The surface covered by this binder was a patch of beta strands and neighboring loops on a DUF4343 domain-containing protein from Chitinophagaceae. It offered methionine, valine, tyrosine and tryptophan side chains, with an aspartate among them. The binder was a helical miniprotein of 92 residues.

Target sequence: MSLYDTLVARLEGKWTIRSIQLRQTGQLSARDFSTFIKPVVPNIFIAGIFQNKEDFKKVTEELSDAEEILISTIIPDIQAEARFYIMNGVVMDLAFYEGSADLQAGEKFAADFIAENKGGLPQAVVVDITFSGQTGWFVLEFNACWVQG

Starting binder: GVDEAFRLILDFLEREGAELMPKFAAAAGVVLERGDEEMLRLLRRLFRFAERRRYRRKEEVLESMSPEERERLVRFFEEYFGDDLEEHIRRQ

Backbone model:
């Protein structure tokens, strides 16, 4: 479960284009807010942007100060998302949704990512990539294949 | 025949796909390394069936493939999944 949720934090910056840090809920300071915050354990709170610690505590009040979270810088101007289903470095399926972007560039980005990183990926994995008009394509997150039967 | 064996493979994937994922992933890697683009296309169709992304019924997958394509998949599954397929049949 947490393998997929934290994998993105271990990638080199050229793939993620943004700062991603694994933290604990009790470790945040004022400068860490106005970032995107998501729980490592899925759905223990609704991920989002929190303007200050007080707003964050409203959703994490019942959680341990040691609860793991990911914080990331916000990339503006998101125009497209694509989902790649990958098995042992093989793209098995591609789902493109939301917006318009250069799909050939996205496919090339994903191919380059897979070629460099397949040894460190789970044997079967979903990779979500996202296009920003300001930064280009970047890796957003990972999910499991065949999660629901 | 070949079509009967192919239907058993589809049932196998539908019922046990999650347990087969590591082997299916390994098989896809071998096919890619060999450069067998035709087999890779066929494996992608099976993946989409198992993920419920393209096909809702076994007949749709069967009808999307020629007899020759179905025979290639049957031989492939016998080579890589023969023991697993036999065990699946035994459990039925």
């Amino acid at each position: 479960m947490s393998l997929y949720d934290t994998l993105v934090a271990r990638l080199e910056g050229k793939w993620t284009i943004r700062s991603i840090q694994l933290r604990q809920t009790g470790q945040l300071s004022a400068r860490d807010f106005s970032t995107f915050i998501k729980p490592v354990v899925p759905n223990i709170f609704i991920a989002g942007i929190f303007q200050n610690k007080e707003d964050f505590k409203k959703v994490t009040e019942e959680l341990s100060d040691a609860e793991e979270i990911l914080i990331s810088t916000i990339i503006p101007d998101i125009q497209a998302e694509a989902r790649f289903y990958i098995m042992n470095g093989v793209v098995m399926d591609l789902a493109f949704y939301e917006g318009s972007a250069d799909l050939q560039a996205g496919e090339k980005f994903a191919a380059d990512f897979i070629a460099e990183n397949k040894g460190g990926l789970p044997q079967a994995v979903v990779v979500d990539i996202t296009f920003s008009g300001q930064t280009g394509w970047f890796v957003l997150e990972f999910n499991a294949c065949w999660v629901q039967g | 025949g070949v079509d009967e064996a192919f239907r058993l493979i589809l049932d196998f994937l539908e019922r046990e796909g999650a347990e087969l994922m590591p082997k299916f992933a390994a098989a896809a890697g071998v096919v890619l390394e060999r450069g067998d683009e035709e087999m890779l296309r066929l494996l992608r169709r099976l993946f989409r069936f198992a993920e419920r992304r393209r096909y809702r019924r076994k007949e749709e997958v069967l009808e999307s493939m020629s007899p020759e394509e179905r025979e290639r998949l049957v031989r492939f599954f016998e080579e890589y999944f023969g023991d697993d397929l036999e065990e699946h049949i035994r459990r039925q």

The binder's first helix lay across target Met87, Val90 and Met92, while its second reached Tyr85, Asp93 and Trp146. Each candidate added mutations to the best design so far, called the template, and was compared with it. Every structure and binding outcome here was computed, and none was measured.

The first candidate carried L40R, in the binder's second helix, where the leucine rested against target Val90. The mutation was predicted to be strongly deleterious, and no reliable bound structure emerged. A long, charged arginine was probably a poor neighbor for a nonpolar valine, though it may also have disturbed the binder's own packing.

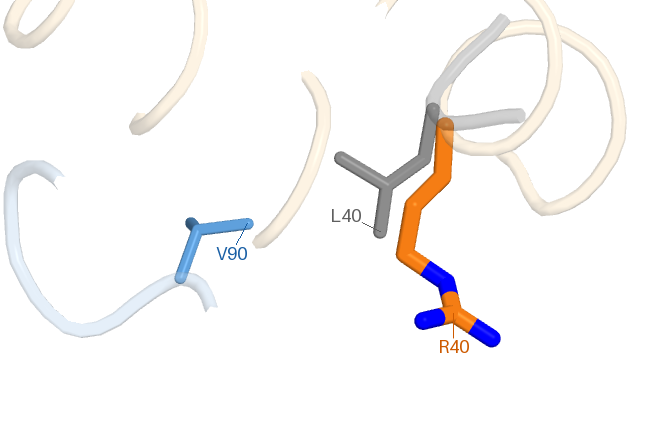
L40R near target Val90, overlaid on the template's pose, with the old side chain in gray, the new one in orange and the target in blue. Throughout, dashed lines are the polar contacts of just the one model drawn; the description keeps to bonds found in a majority of the models.

Next came F24Y and E51D. Binder Phe24, in the first helix, touched target Met87 and Met92. Glu51, in the second, lay against target Tyr85 and Trp146 and hydrogen-bonded to the tryptophan's backbone. This candidate was expected to be a much weaker binder, and its placement on the target was uncertain. The added hydroxyl may have been unwelcome among methionines, or the shorter aspartate may have left its charge poorly placed.

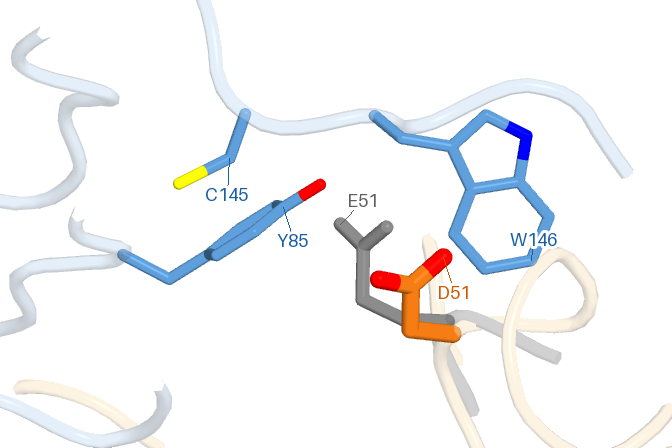
E51D with target Tyr85, Cys145 and Trp146.

F12L and L62Y changed residues in the binder's first and third helices, neither in steady contact with the target. The pair was predicted to be beneficial and became the new template. The replacements stayed off the interface too, while binder Leu32 picked up target Asn88 and Leu40 let go of Val90. These contacts did not explain the gain, which may have come from a shift in how the helices fitted together.

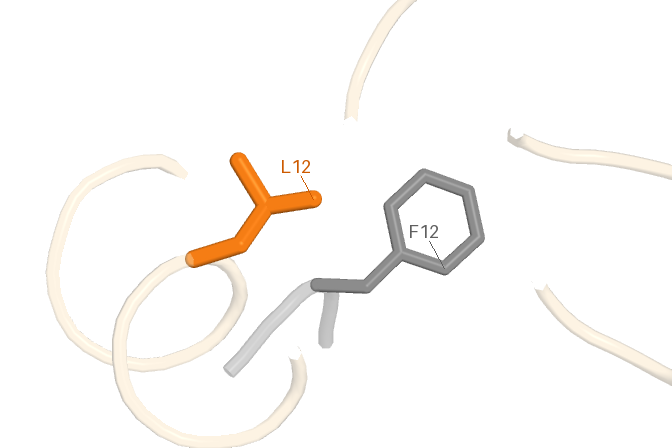
F12L, with no target residue near enough to show.

L43P altered a second-helix leucine that only grazed target Met92. The prediction was strongly deleterious, with no trustworthy model of the complex. Proline lacks the backbone amide hydrogen that a helix needs, so it probably distorted a helix carrying much of the interface.

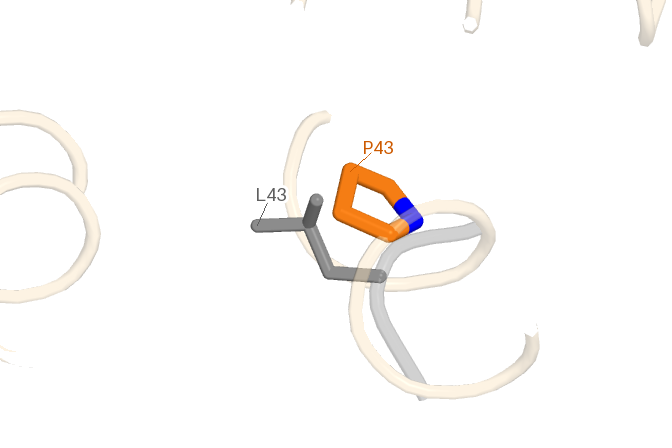
L43P overlaid on the template's pose, with no target residue in range.

R48L and E51K were tested together in the second helix. Binder Arg48 formed a salt bridge with target Asp93, and Glu51 still sat by Tyr85 and Trp146. A far weaker binder was expected, and no convincing bound arrangement was found. Leucine could not pair with the aspartate, and lysine reversed the charge in an already arginine-rich stretch of the binder. Either could have been responsible.

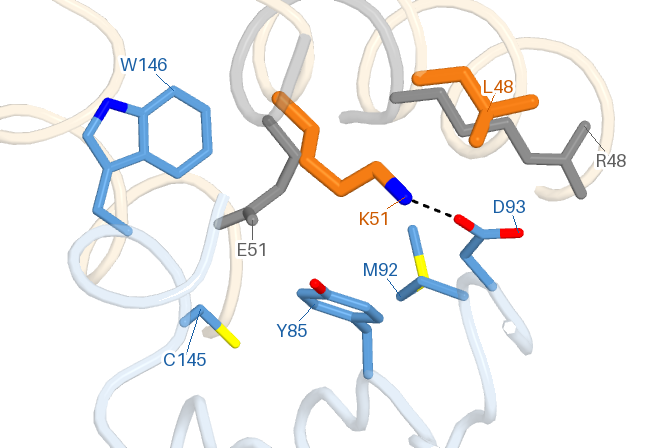
E51K and R48L with target Tyr85, Met92, Asp93, Cys145 and Trp146.

Another candidate combined A50L and R53G. Binder Ala50 touched target Trp146, while Arg53, in the loop after the second helix, lay against Tyr85 and Ala95 and made a salt bridge to Asp93. These mutations were predicted to be highly deleterious. Leu50 still reached the tryptophan, but Gly53 had no lasting contact, and several first-helix contacts were rearranged. Losing the salt bridge and loosening the loop was a plausible cause, although the bulkier leucine could also have displaced the binder.

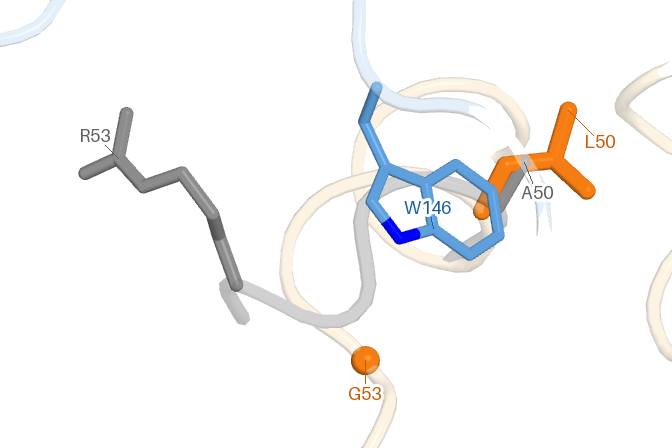
R53G and A50L near target Trp146, with the old binder overlaid on the new pose.

A18H and R48K paired a first-helix alanine that brushed target Trp146 and Gln148 with the arginine that bridged to Asp93. The result was expected to be a weaker binder. His18 settled against Trp146, and Lys48 still touched Asp93 but no longer formed the salt bridge. Binder Met21 and Phe24 also lost their contacts with target Cys145 and Trp146, respectively. Arginine's longer reach and forked tip may have suited the aspartate better, or the histidine may have crowded its neighbors.

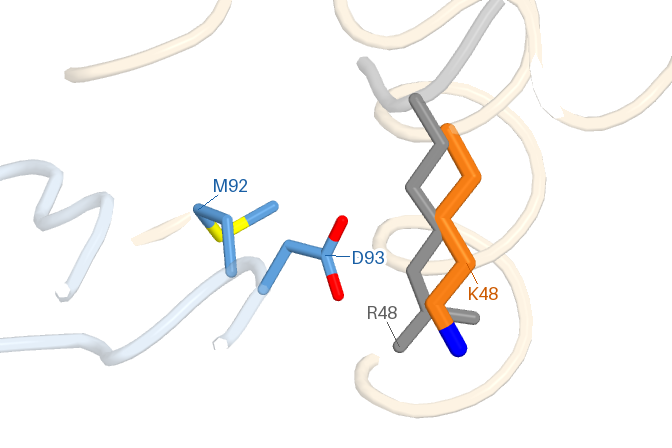
R48K with target Met92 and Asp93.

A28V and R44K came next. Binder Ala28, in the first helix, made only glancing contact with target Met87 and Asn88. Arg44, in the second, leaned on Met92 and hydrogen-bonded to the backbone of Val91. This candidate was predicted to be a stronger binder and took over as the template. Val28 now nestled against both Met87 and Met92, while Lys44 kept the Met92 contact without the hydrogen bond. Binder Leu40 returned to Val90, and Met21 drew away from Met87 and Cys145. The valine plausibly filled a nonpolar gap, but its effect could not be separated from the lysine's.

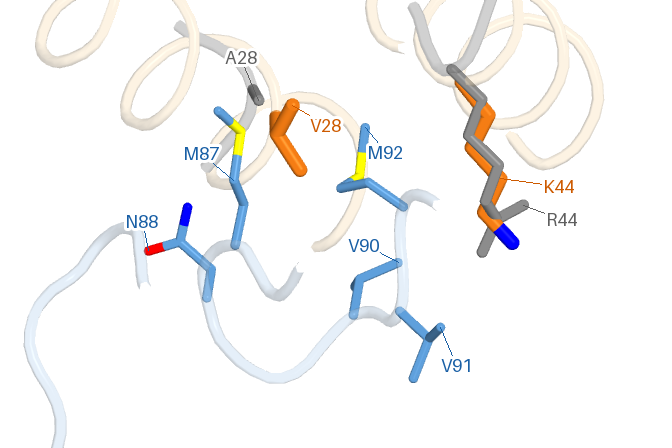
R44K and A28V with target Met87, Asn88, Val90, Val91 and Met92.

R34A removed a first-helix arginine that had no regular partner on the target. It was predicted to be neutral, and the template was kept. The alanine made no steady contact either, suggesting that this charge mattered little to the interface.

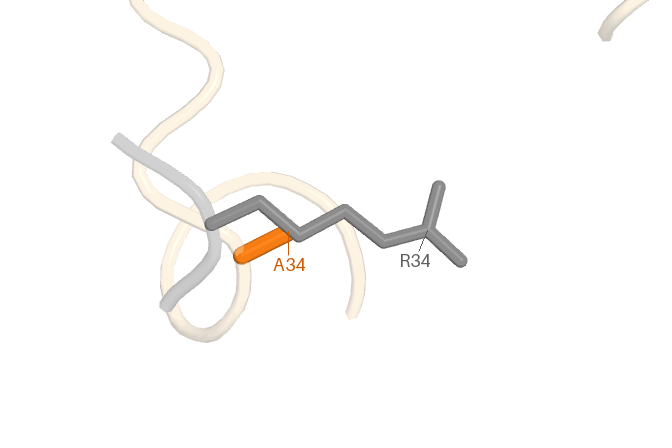
R34A, with no target residue close enough to draw.

M21L and F47P changed one residue in each of the two contacting helices. Binder Met21 touched target Ala124 and Trp146, and Phe47 sat amid Tyr85, Met87, Met92, Asp93, Cys145 and Trp146. The combination was predicted to be severely deleterious, and the binder could not be placed with confidence. Proline would both remove a central aromatic ring and strain the helix, which made it the likelier cause, though M21L was not tested alone.

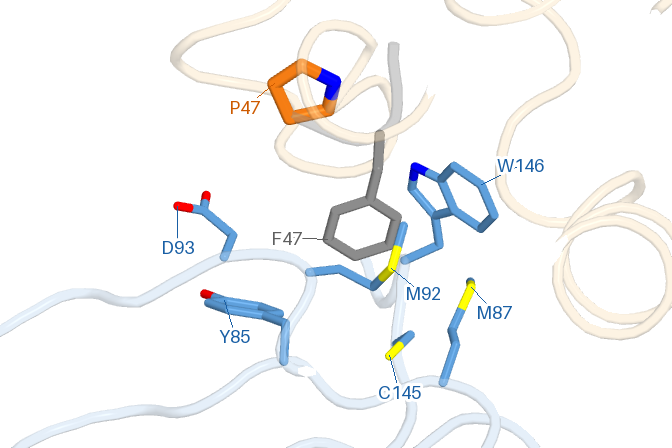
F47P overlaid on the template's pose, with target Tyr85, Met87, Met92, Asp93, Cys145 and Trp146.

A25S and F47S put serines at that same phenylalanine and at a first-helix alanine. Binder Ala25 fitted against target Met87 and Gln123, with its backbone hydrogen-bonded to Asn88. This candidate was expected to bind far more weakly, and its docking was unresolved. Serine distorts a helix less than proline, so the two results were consistent with a need for the phenyl ring itself. A hydroxyl in the close quarters of position 25 could also have contributed.

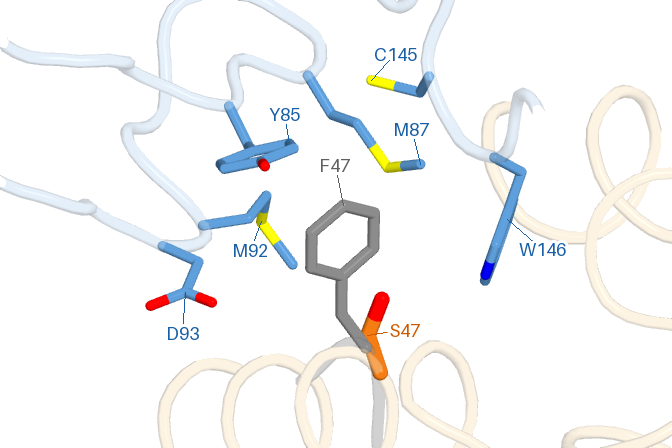
F47S overlaid on the template's pose, among target Tyr85, Met87, Met92, Asp93, Cys145 and Trp146.

R45K and H88F lay in the binder's second and fourth helices, where neither original residue consistently met the target. Their predicted effect was neutral, so they were not carried forward. Both new side chains remained clear of the interface, and binder Met21 regained target Cys145 to no evident advantage.

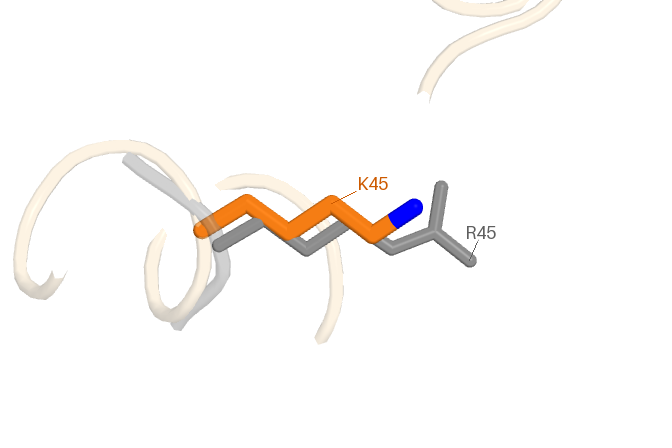
R45K, with no target residue nearby to show.

A26L and K44F enlarged the nonpolar surface of both helices. Binder Ala26 skimmed target Asn88 and Gln123, and Lys44 rested on Met92. The prediction was for a much weaker binder, with no dependable structure for the complex. Leucine may have crowded the polar loop residues, or a rigid ring may have fitted badly along the strand where flexible, charged side chains had lain.

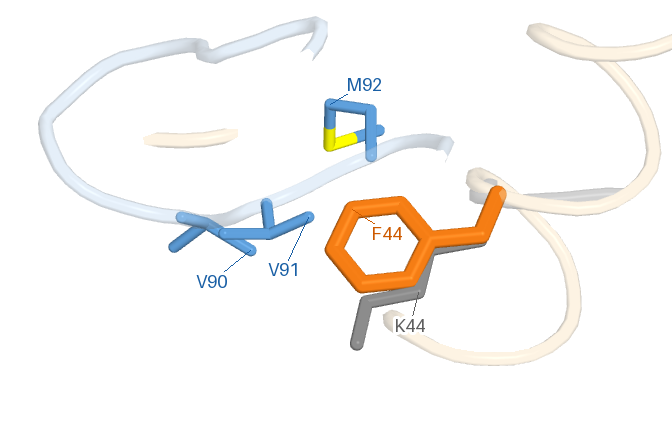
K44F overlaid on the template's pose, with target Val90, Val91 and Met92.

E51M was made on its own. In this template, binder Glu51 touched target Tyr85 and hydrogen-bonded to the backbone of Trp146. The mutation was predicted to be beneficial, and it joined the template. Met51 gave up those interactions and lay against target Val147. Binder Met21 gained Met87, Cys145 and Val147 while leaving Ala124, Phe24 left Trp146, and Leu40 left Val90. A long, uncharged side chain probably suited this hydrophobic loop well enough to outweigh the lost hydrogen bond.

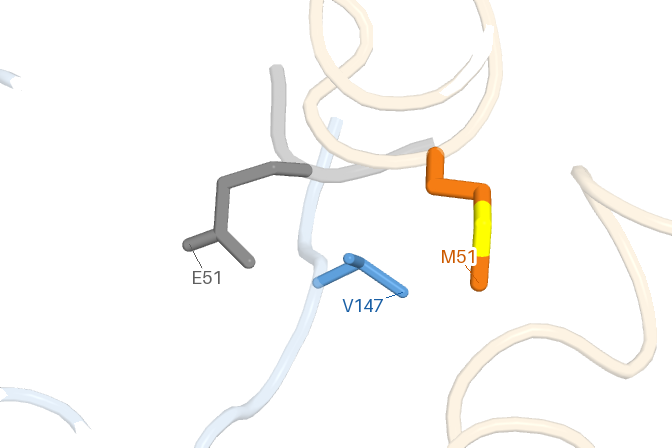
E51M with target Val147, the old binder overlaid on the new pose.

K44L replaced the binder lysine lying on target Met92. This candidate was expected to be a weaker binder and was set aside. Leu44 still touched Met92, but binder Met21 lost Met87, Cys145 and Val147, while Met51 picked up Trp146 and Arg52 picked up Asp93. Like the phenylalanine tried earlier, leucine lacked a flexible chain with a polar tip, which may have mattered beside the strand's exposed backbone.

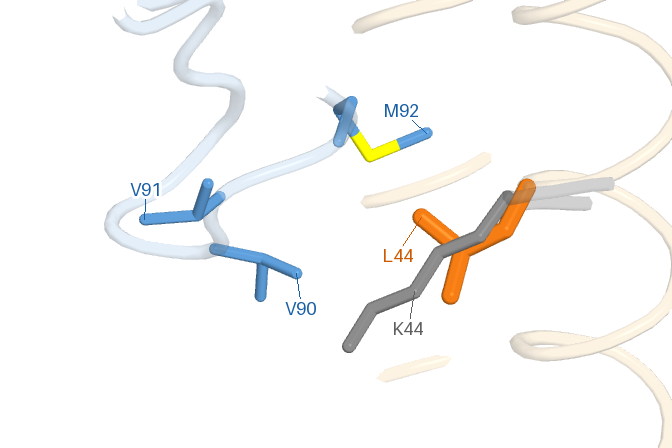
K44L with target Val90, Val91 and Met92.

L32I swapped a first-helix leucine touching target Val90 for its isomer. The change was predicted to be neutral, leaving the template as it was. Ile32 kept the Val90 contact, although binder Met21 and Met51 both slipped off Val147 and Arg52 gained Asp93. Either branched, nonpolar side chain seemed adequate here.

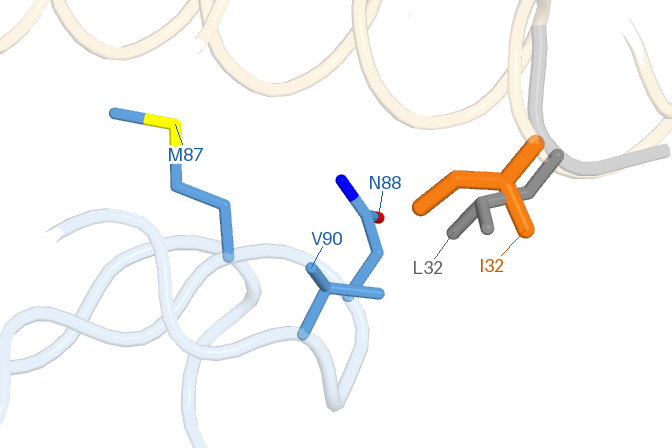
L32I with target Met87, Asn88 and Val90.

The best design overall was the E51M candidate, which also carried F12L, L62Y, A28V and R44K. It was expected to be a much stronger binder than the starting design, and its interface was modelled with confidence.

Final binder: GVDEAFRLILDLLEREGAELMPKFAAAVGVVLERGDEEMLRLLKRLFRFAMRRRYRRKEEVYESMSPEERERLVRFFEEYFGDDLEEHIRRQ

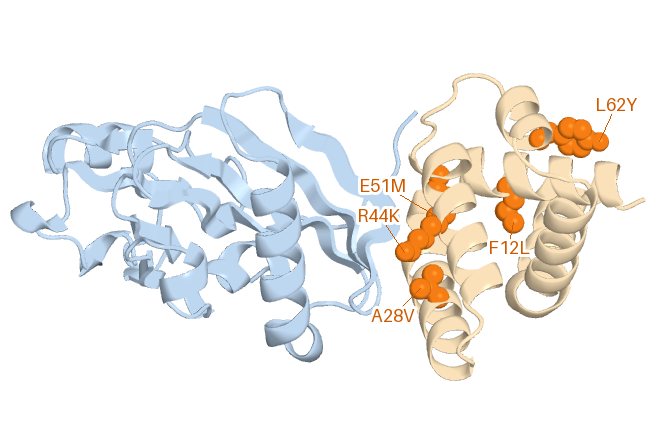
The final complex, with the target in pale blue, the binder in pale orange and the side chains that differ from the start as orange spheres.

Taken together, the predictions favored a nonpolar center on the binder with positive charge beside it. Phe47 supplied a large ring among target Tyr85, Met87 and Met92. Binder Phe24, a small Ala25 and Val28 covered Met87, while leucine or isoleucine at position 32 met Val90. Toward the target's Cys145 to Val147 loop, binder Met21 made broad contact, and methionine was preferred to glutamate at position 51.

At target Asp93, the predictions favored arginines. Binder Arg48, Arg52 and Arg54 formed the salt bridges in the final model, with Arg52 also hydrogen-bonding to Tyr85. Position 44 did best with a long, flexible, positively charged side chain over Met92.

The clearest things to avoid were proline in the second helix, arginine at position 40 and leucine at position 44. Candidates that replaced Phe47, Arg48 or Arg53, or put phenylalanine at 44, also had poorer predicted binding, though each carried a second mutation that may have shared the blame.